# A minibinder against a bacterial OB-fold protein

The starting design is a 75-residue minibinder that lays a strand and helices against an OB-fold domain-containing protein from Pseudomonadota. All structures and effects on binding here come from modelling, and none has been tested experimentally.

Target: MTAARVLDHVFGAPPIAAGLFDVDTSGAPFLMGGHCDRCDRYVFPYSESCPACLSGMKHVRLGGEGVIYSHTTVRTKPPYGLPQPYSVAFIDLNDAPLRIFALLDHSMAGGFRIGDRVKLKVGVIGHDGEGDPRARGYFTLKDSR

Starting binder: GRYRVEKNEDGSFTIDRDDEPSEEESVRAMYLAAAILVLLAGKFDLRSPLAIFDDDVEFDTEEILEEAREYLANL

The binder's second strand pairs with target H71 to R75. Its first helix runs from the target loop at P79 and Y80 across the sheet bearing F90 and F101, and its second helix also covers target F101. Below, residues belong to the binder unless marked as the target's.

## The paired strand and second helix

Trial 1 is I15→Y/M30→K/I52→L. I15 pairs with the target strand and touches its T72 and V74, M30 lies against target Y86 and F101, and I52 meets target F101, L103 and R136. The predicted loss is large. No reliable pose emerges, so contacts cannot explain it, though a charged lysine may suit aromatic neighbours poorly.

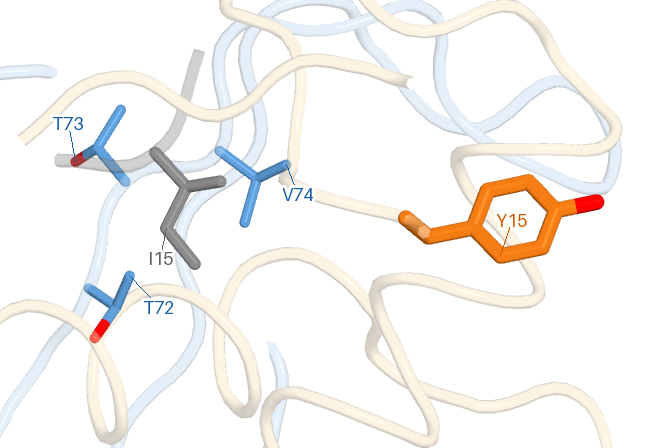
I15→Y near target T72, T73 and V74, with the variant overlaid on the earlier pose (old side chain gray, new orange, target residues blue). Dashes in these pictures mark polar contacts in a single prediction; the description keeps to bonds found in a majority of the models.

Trial 2, S12→T/D16→R/I52→P, changes a contact with target H71, a salt bridge to target R75, and I52 again. The modelled interaction gets much weaker. T12 keeps its contact, but R16 cannot form the bridge, and P52 trades the isoleucine's partners for target F44. Charge reversal and proline's rigid backbone are both plausible causes.

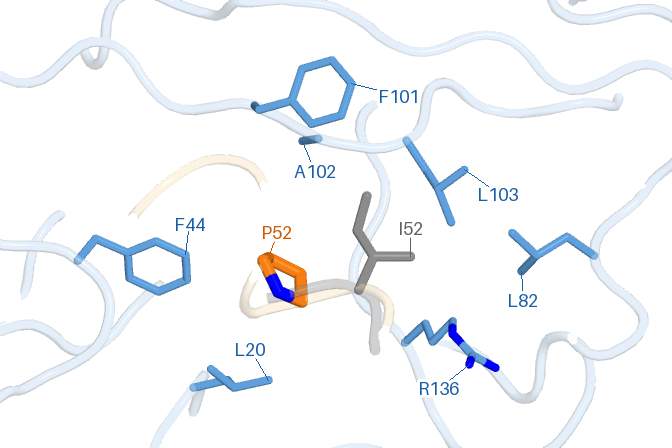
I52→P among target F44, F101, L103 and R136.

Trial 3 makes F13→I/I15→F, where both residues hydrogen-bond to the target strand and rest on its T72. The result is a predicted loss. I13 loses the backbone pairing with target H71, and F15 leaves target T72, suggesting that side-chain shape affects how the strands fit.

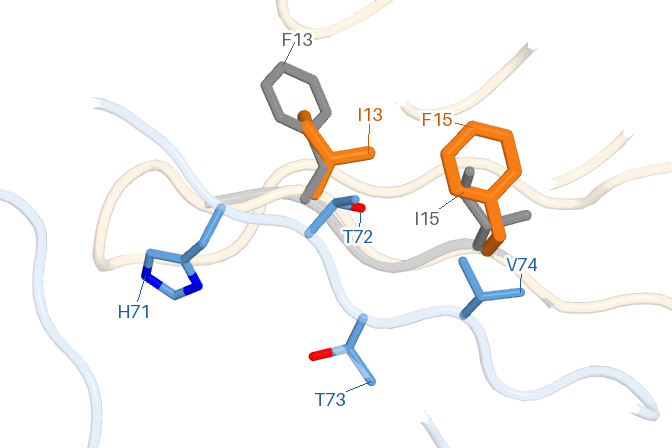
I15→F and F13→I beside target H71 to V74.

In trial 4, V27→M/I52→V/F53→G, V27 and F53 start against target P79 and Y80, and I52 against target F101 and L103. The modelled interaction weakens. M27 keeps its partners, while V52 and G53 only graze target I16, probably leaving hydrophobic surface uncovered.

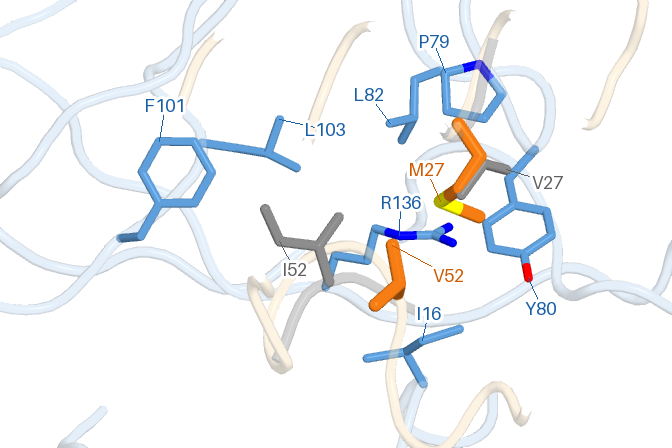
I52→V and V27→M with target I16, P79, Y80, F101 and L103.

## The loops at the rim

Trial 5 is L40→T/D54→N. L40 has no lasting target contact, and D54 brushes target I16, D128 and G129. This brings a predicted gain, and both mutations are carried forward. T40 stays out of contact, while N54 hydrogen-bonds to the backbone of target I16 and touches target A17. Removing a negative charge near target D128 may help, although neither mutation is tried alone.

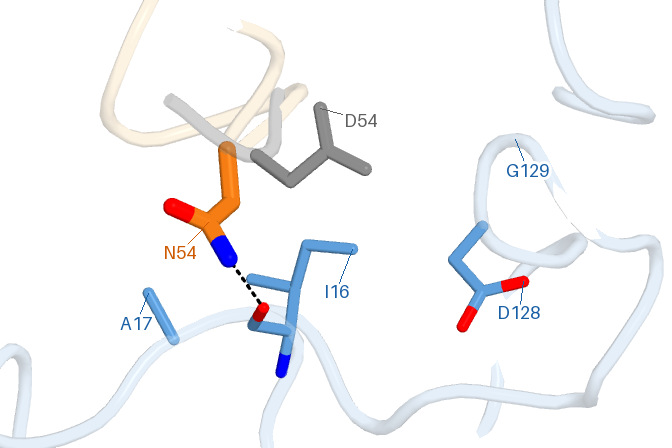
D54→N near target I16, A17, D128 and G129.

Trial 6 combines Y3→F/K43→Q/P49→V. Y3 touches target T76, K43 has no regular partner, and P49 sits on target F101. The modelled interaction is essentially unchanged, so the best design so far stays. F3 and V49 preserve the contacts and Q43 only skims the target, so the tyrosine hydroxyl and proline ring seem dispensable.

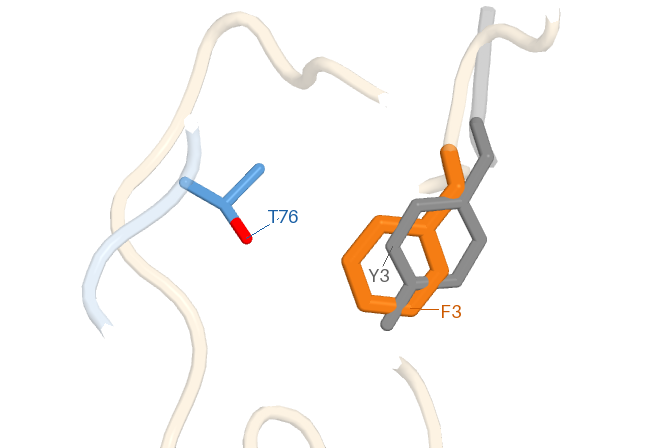
Y3→F beside target T76.

## The first helix and its neighbours

Trial 7, F13→M/V27→A, alters residues resting on target T72 and on target P79 and Y80, respectively. A predicted loss follows. M13 keeps the strand pairing, but A27 hardly reaches the loop, and A33 loses target T72. Removing the aromatic ring may loosen the packing around it.

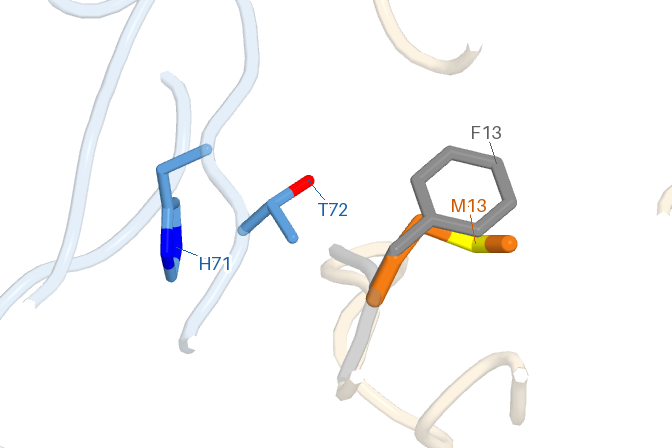
F13→M beside target H71 and T72.

Trial 8 makes R17→V/L37→T. R17 touches target T76, while L37 nestles among target S70, H71, T72, A89 and F90. The modelled interaction becomes far weaker. V17 keeps its contact, but T37 retains only target S70 and F90. A shorter, polar side chain probably underfills this site.

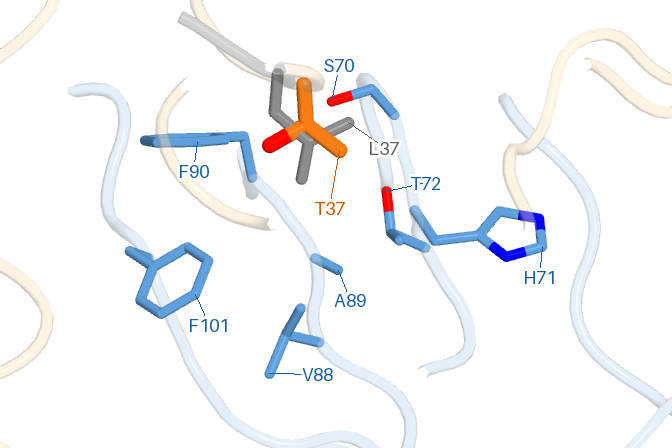
L37→T among target S70, H71, T72, A89 and F90.

Trial 9 is Y3→F/V27→E/D55→A. Y3 meets target T76, V27 meets target P79 and Y80, and D55 hydrogen-bonds to that same Y80. There is no clear predicted gain or loss, and nothing is kept. F3 holds its contact, and E27 gains a hydrogen bond to target Y80 as A55 gives one up, so the changes may cancel.

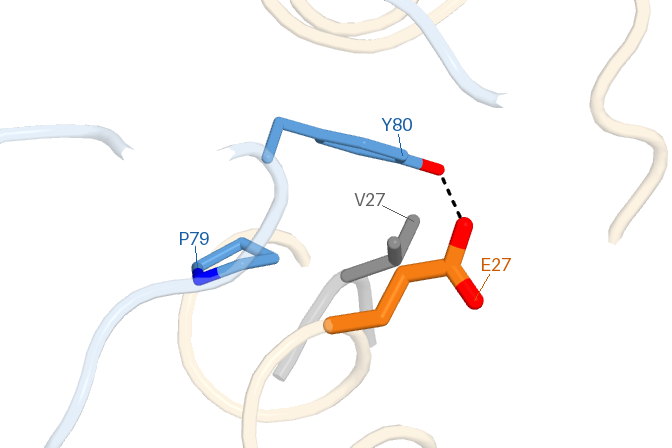
V27→E beside target P79 and Y80.

Trial 10, V27→S/F53→N, replaces two hydrophobic residues lying against target P79 and Y80. The modelled interaction holds about level, and the best design so far stands. S27 hardly touches the loop, while N53 still meets target Y80. This edge apparently tolerates polar residues, and lost packing at position 27 need not be costly.

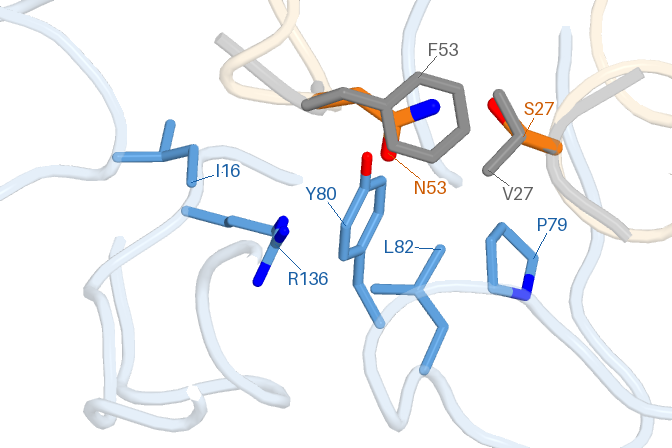
F53→N and V27→S near target P79 and Y80.

Trial 11 makes A29→V/A51→V. A29 brushes target T76 and Y86, and A51 touches target F44 and P45. Predicted binding hardly moves, and neither mutation is kept. V29 reaches target V74, and V51 swaps target P45 for L20. Contacts slip elsewhere, perhaps offsetting the added packing.

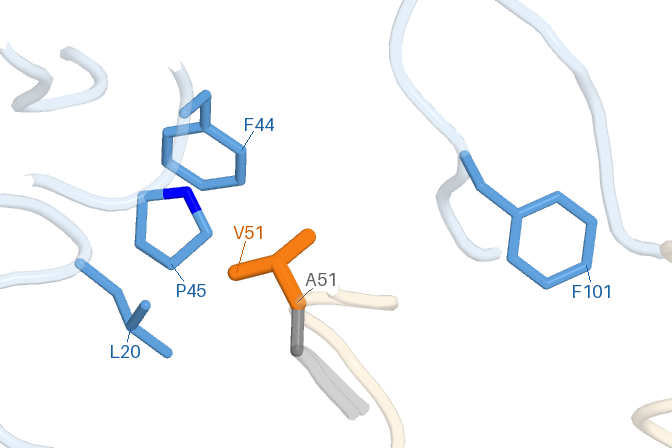
A51→V among target L20, F44 and P45.

In trial 12, A33→D/F53→Q, A33 starts against target T72 and F53 against target P79 and Y80. The outcome is a large predicted loss. The binder shifts, D33 hydrogen-bonds to target T72, and Q53 moves to target L103 and R136. Since asparagine is tolerated at 53, a charge in the close packing at 33 is the likelier cause.

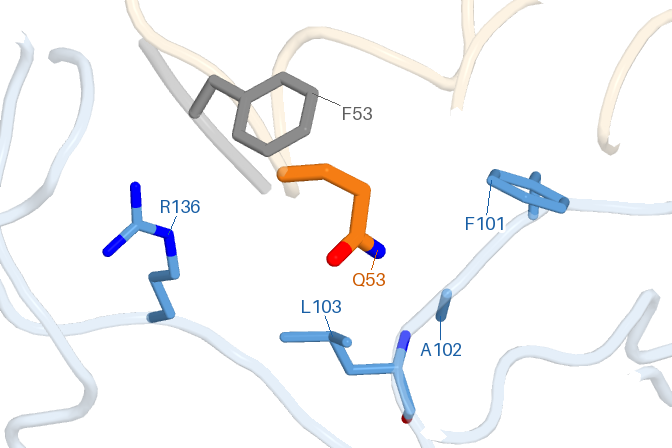
F53→Q near target F101, L103 and R136, with the old binder overlaid on the new pose.

## Around target Y80 and F101

Trial 13 is V27→E/K43→Q/I64→V. V27 lies against target P79 and Y80, while K43 and I64 make no persistent contact. The modelled interaction gets stronger, and all three mutations join the best design so far. E27 hydrogen-bonds to target Y80, M30 now reaches target P79 and Y80, and Q43 and V64 remain off the interface. Unlike in trial 9, D55 is retained, which may matter, but no single mutation can be credited.

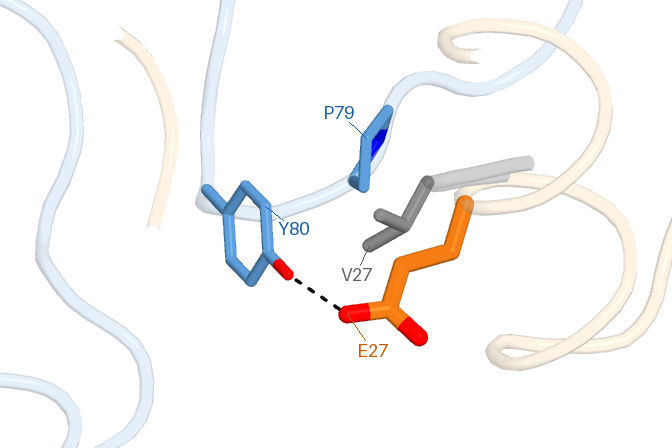
V27→E with target P79 and Y80.

Trial 14 makes E20→Q/N54→D. E20 forms a salt bridge with target K77, and N54 by now hydrogen-bonds to target Y80. The predicted loss is large. Q20 still touches the lysine but loses the bridge, and D54 sits close to the negatively charged target D128. Lost attraction and added repulsion may both contribute.

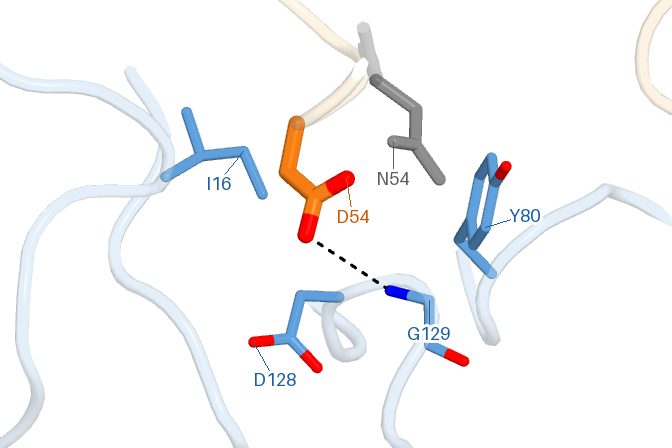
N54→D near target Y80, D128 and G129.

Trial 15, Y3→H/I52→Q, changes a contact with target T76 and an isoleucine now lying on target F44 and F101. The modelled interaction stays much the same, and neither mutation is adopted. H3 loses contact, while Q52 touches target L20 and hydrogen-bonds to the backbone of target F101, possibly compensating for the lost packing.

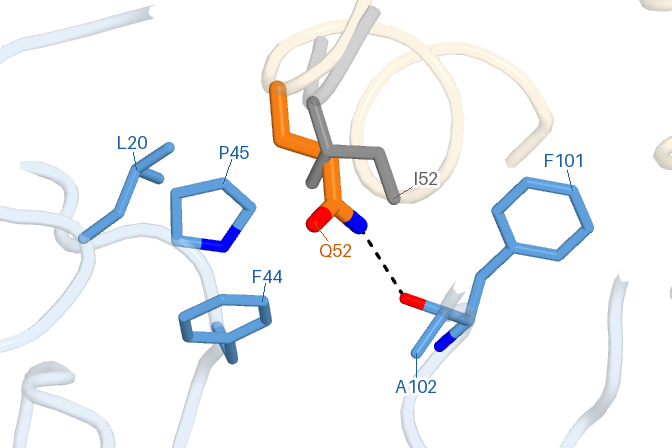
I52→Q among target L20, F44 and F101.

Trial 16 is E27→V/A34→Y/I52→A. E27 hydrogen-bonds to target Y80, A34 faces target F101, and I52 covers target F44 and F101. The modelled interaction gets weaker. V27 returns to target P79 without the hydrogen bond, Y34 adds target F90, and A52 has only a backbone bond to target R136. The tyrosine's extra contact apparently cannot make up for the losses, and its bulk may itself be unhelpful.

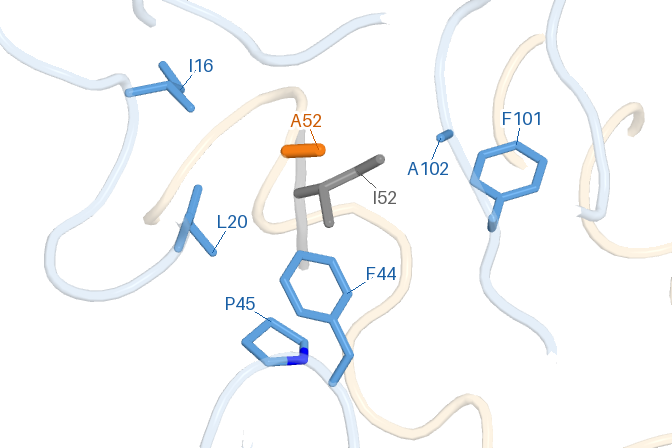
I52→A near target F44 and F101.

Trial 17 makes F13→L/A34→H, at the strand residue on target T72 and the alanine facing target F101. A large predicted loss results. Both replacements keep their contacts, although A33 loses target T72 and I52 loses target F44. The contacts explain little, but histidine may crowd the helix against the sheet.

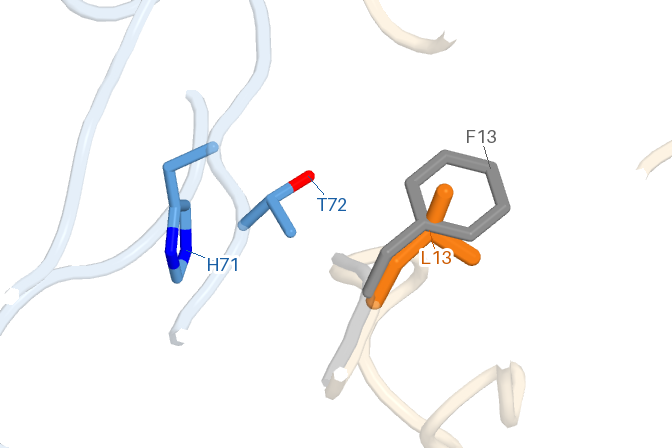
F13→L beside target H71 and T72.

## What this target wants from a binder

The best design overall comes from trial 13 and carries V27→E/L40→T/K43→Q/D54→N/I64→V. Its modelled interaction is far stronger than the starting design's, and its interface is predicted with confidence.

Final binder: GRYRVEKNEDGSFTIDRDDEPSEEESERAMYLAAAILVLTAGQFDLRSPLAIFNDDVEFDTEEVLEEAREYLANL

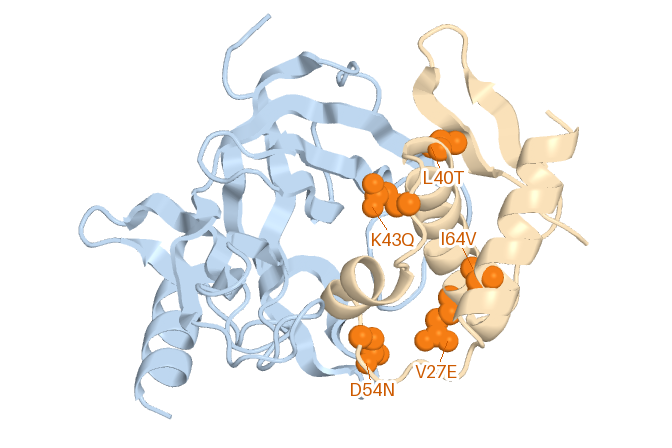
The final complex, with the target pale blue, the binder pale orange and side chains that differ from the start as orange spheres.

The predictions favor a strand paired with target H71 to R75, carrying phenylalanine at 13 and isoleucine at 15. Along the first helix, they favor methionine at 30, small residues at 33 and 34, and leucine at 37 to fill the site beside target F90. Position 52 does best with isoleucine or a hydrogen-bonding glutamine near target F101.

At the rim, the models prefer glutamate at 20 for target K77, and glutamate at 27 with neutral asparagine at 54 for target Y80. Positions 3, 29, 49 and 51 appear more forgiving.

Because mutations come in groups, the warnings are inferences. The predictions argue against a negative charge near target D128, a positive one facing target R75, charge at 30 or 33, bulk at 34, and smaller side chains at 37 or 52.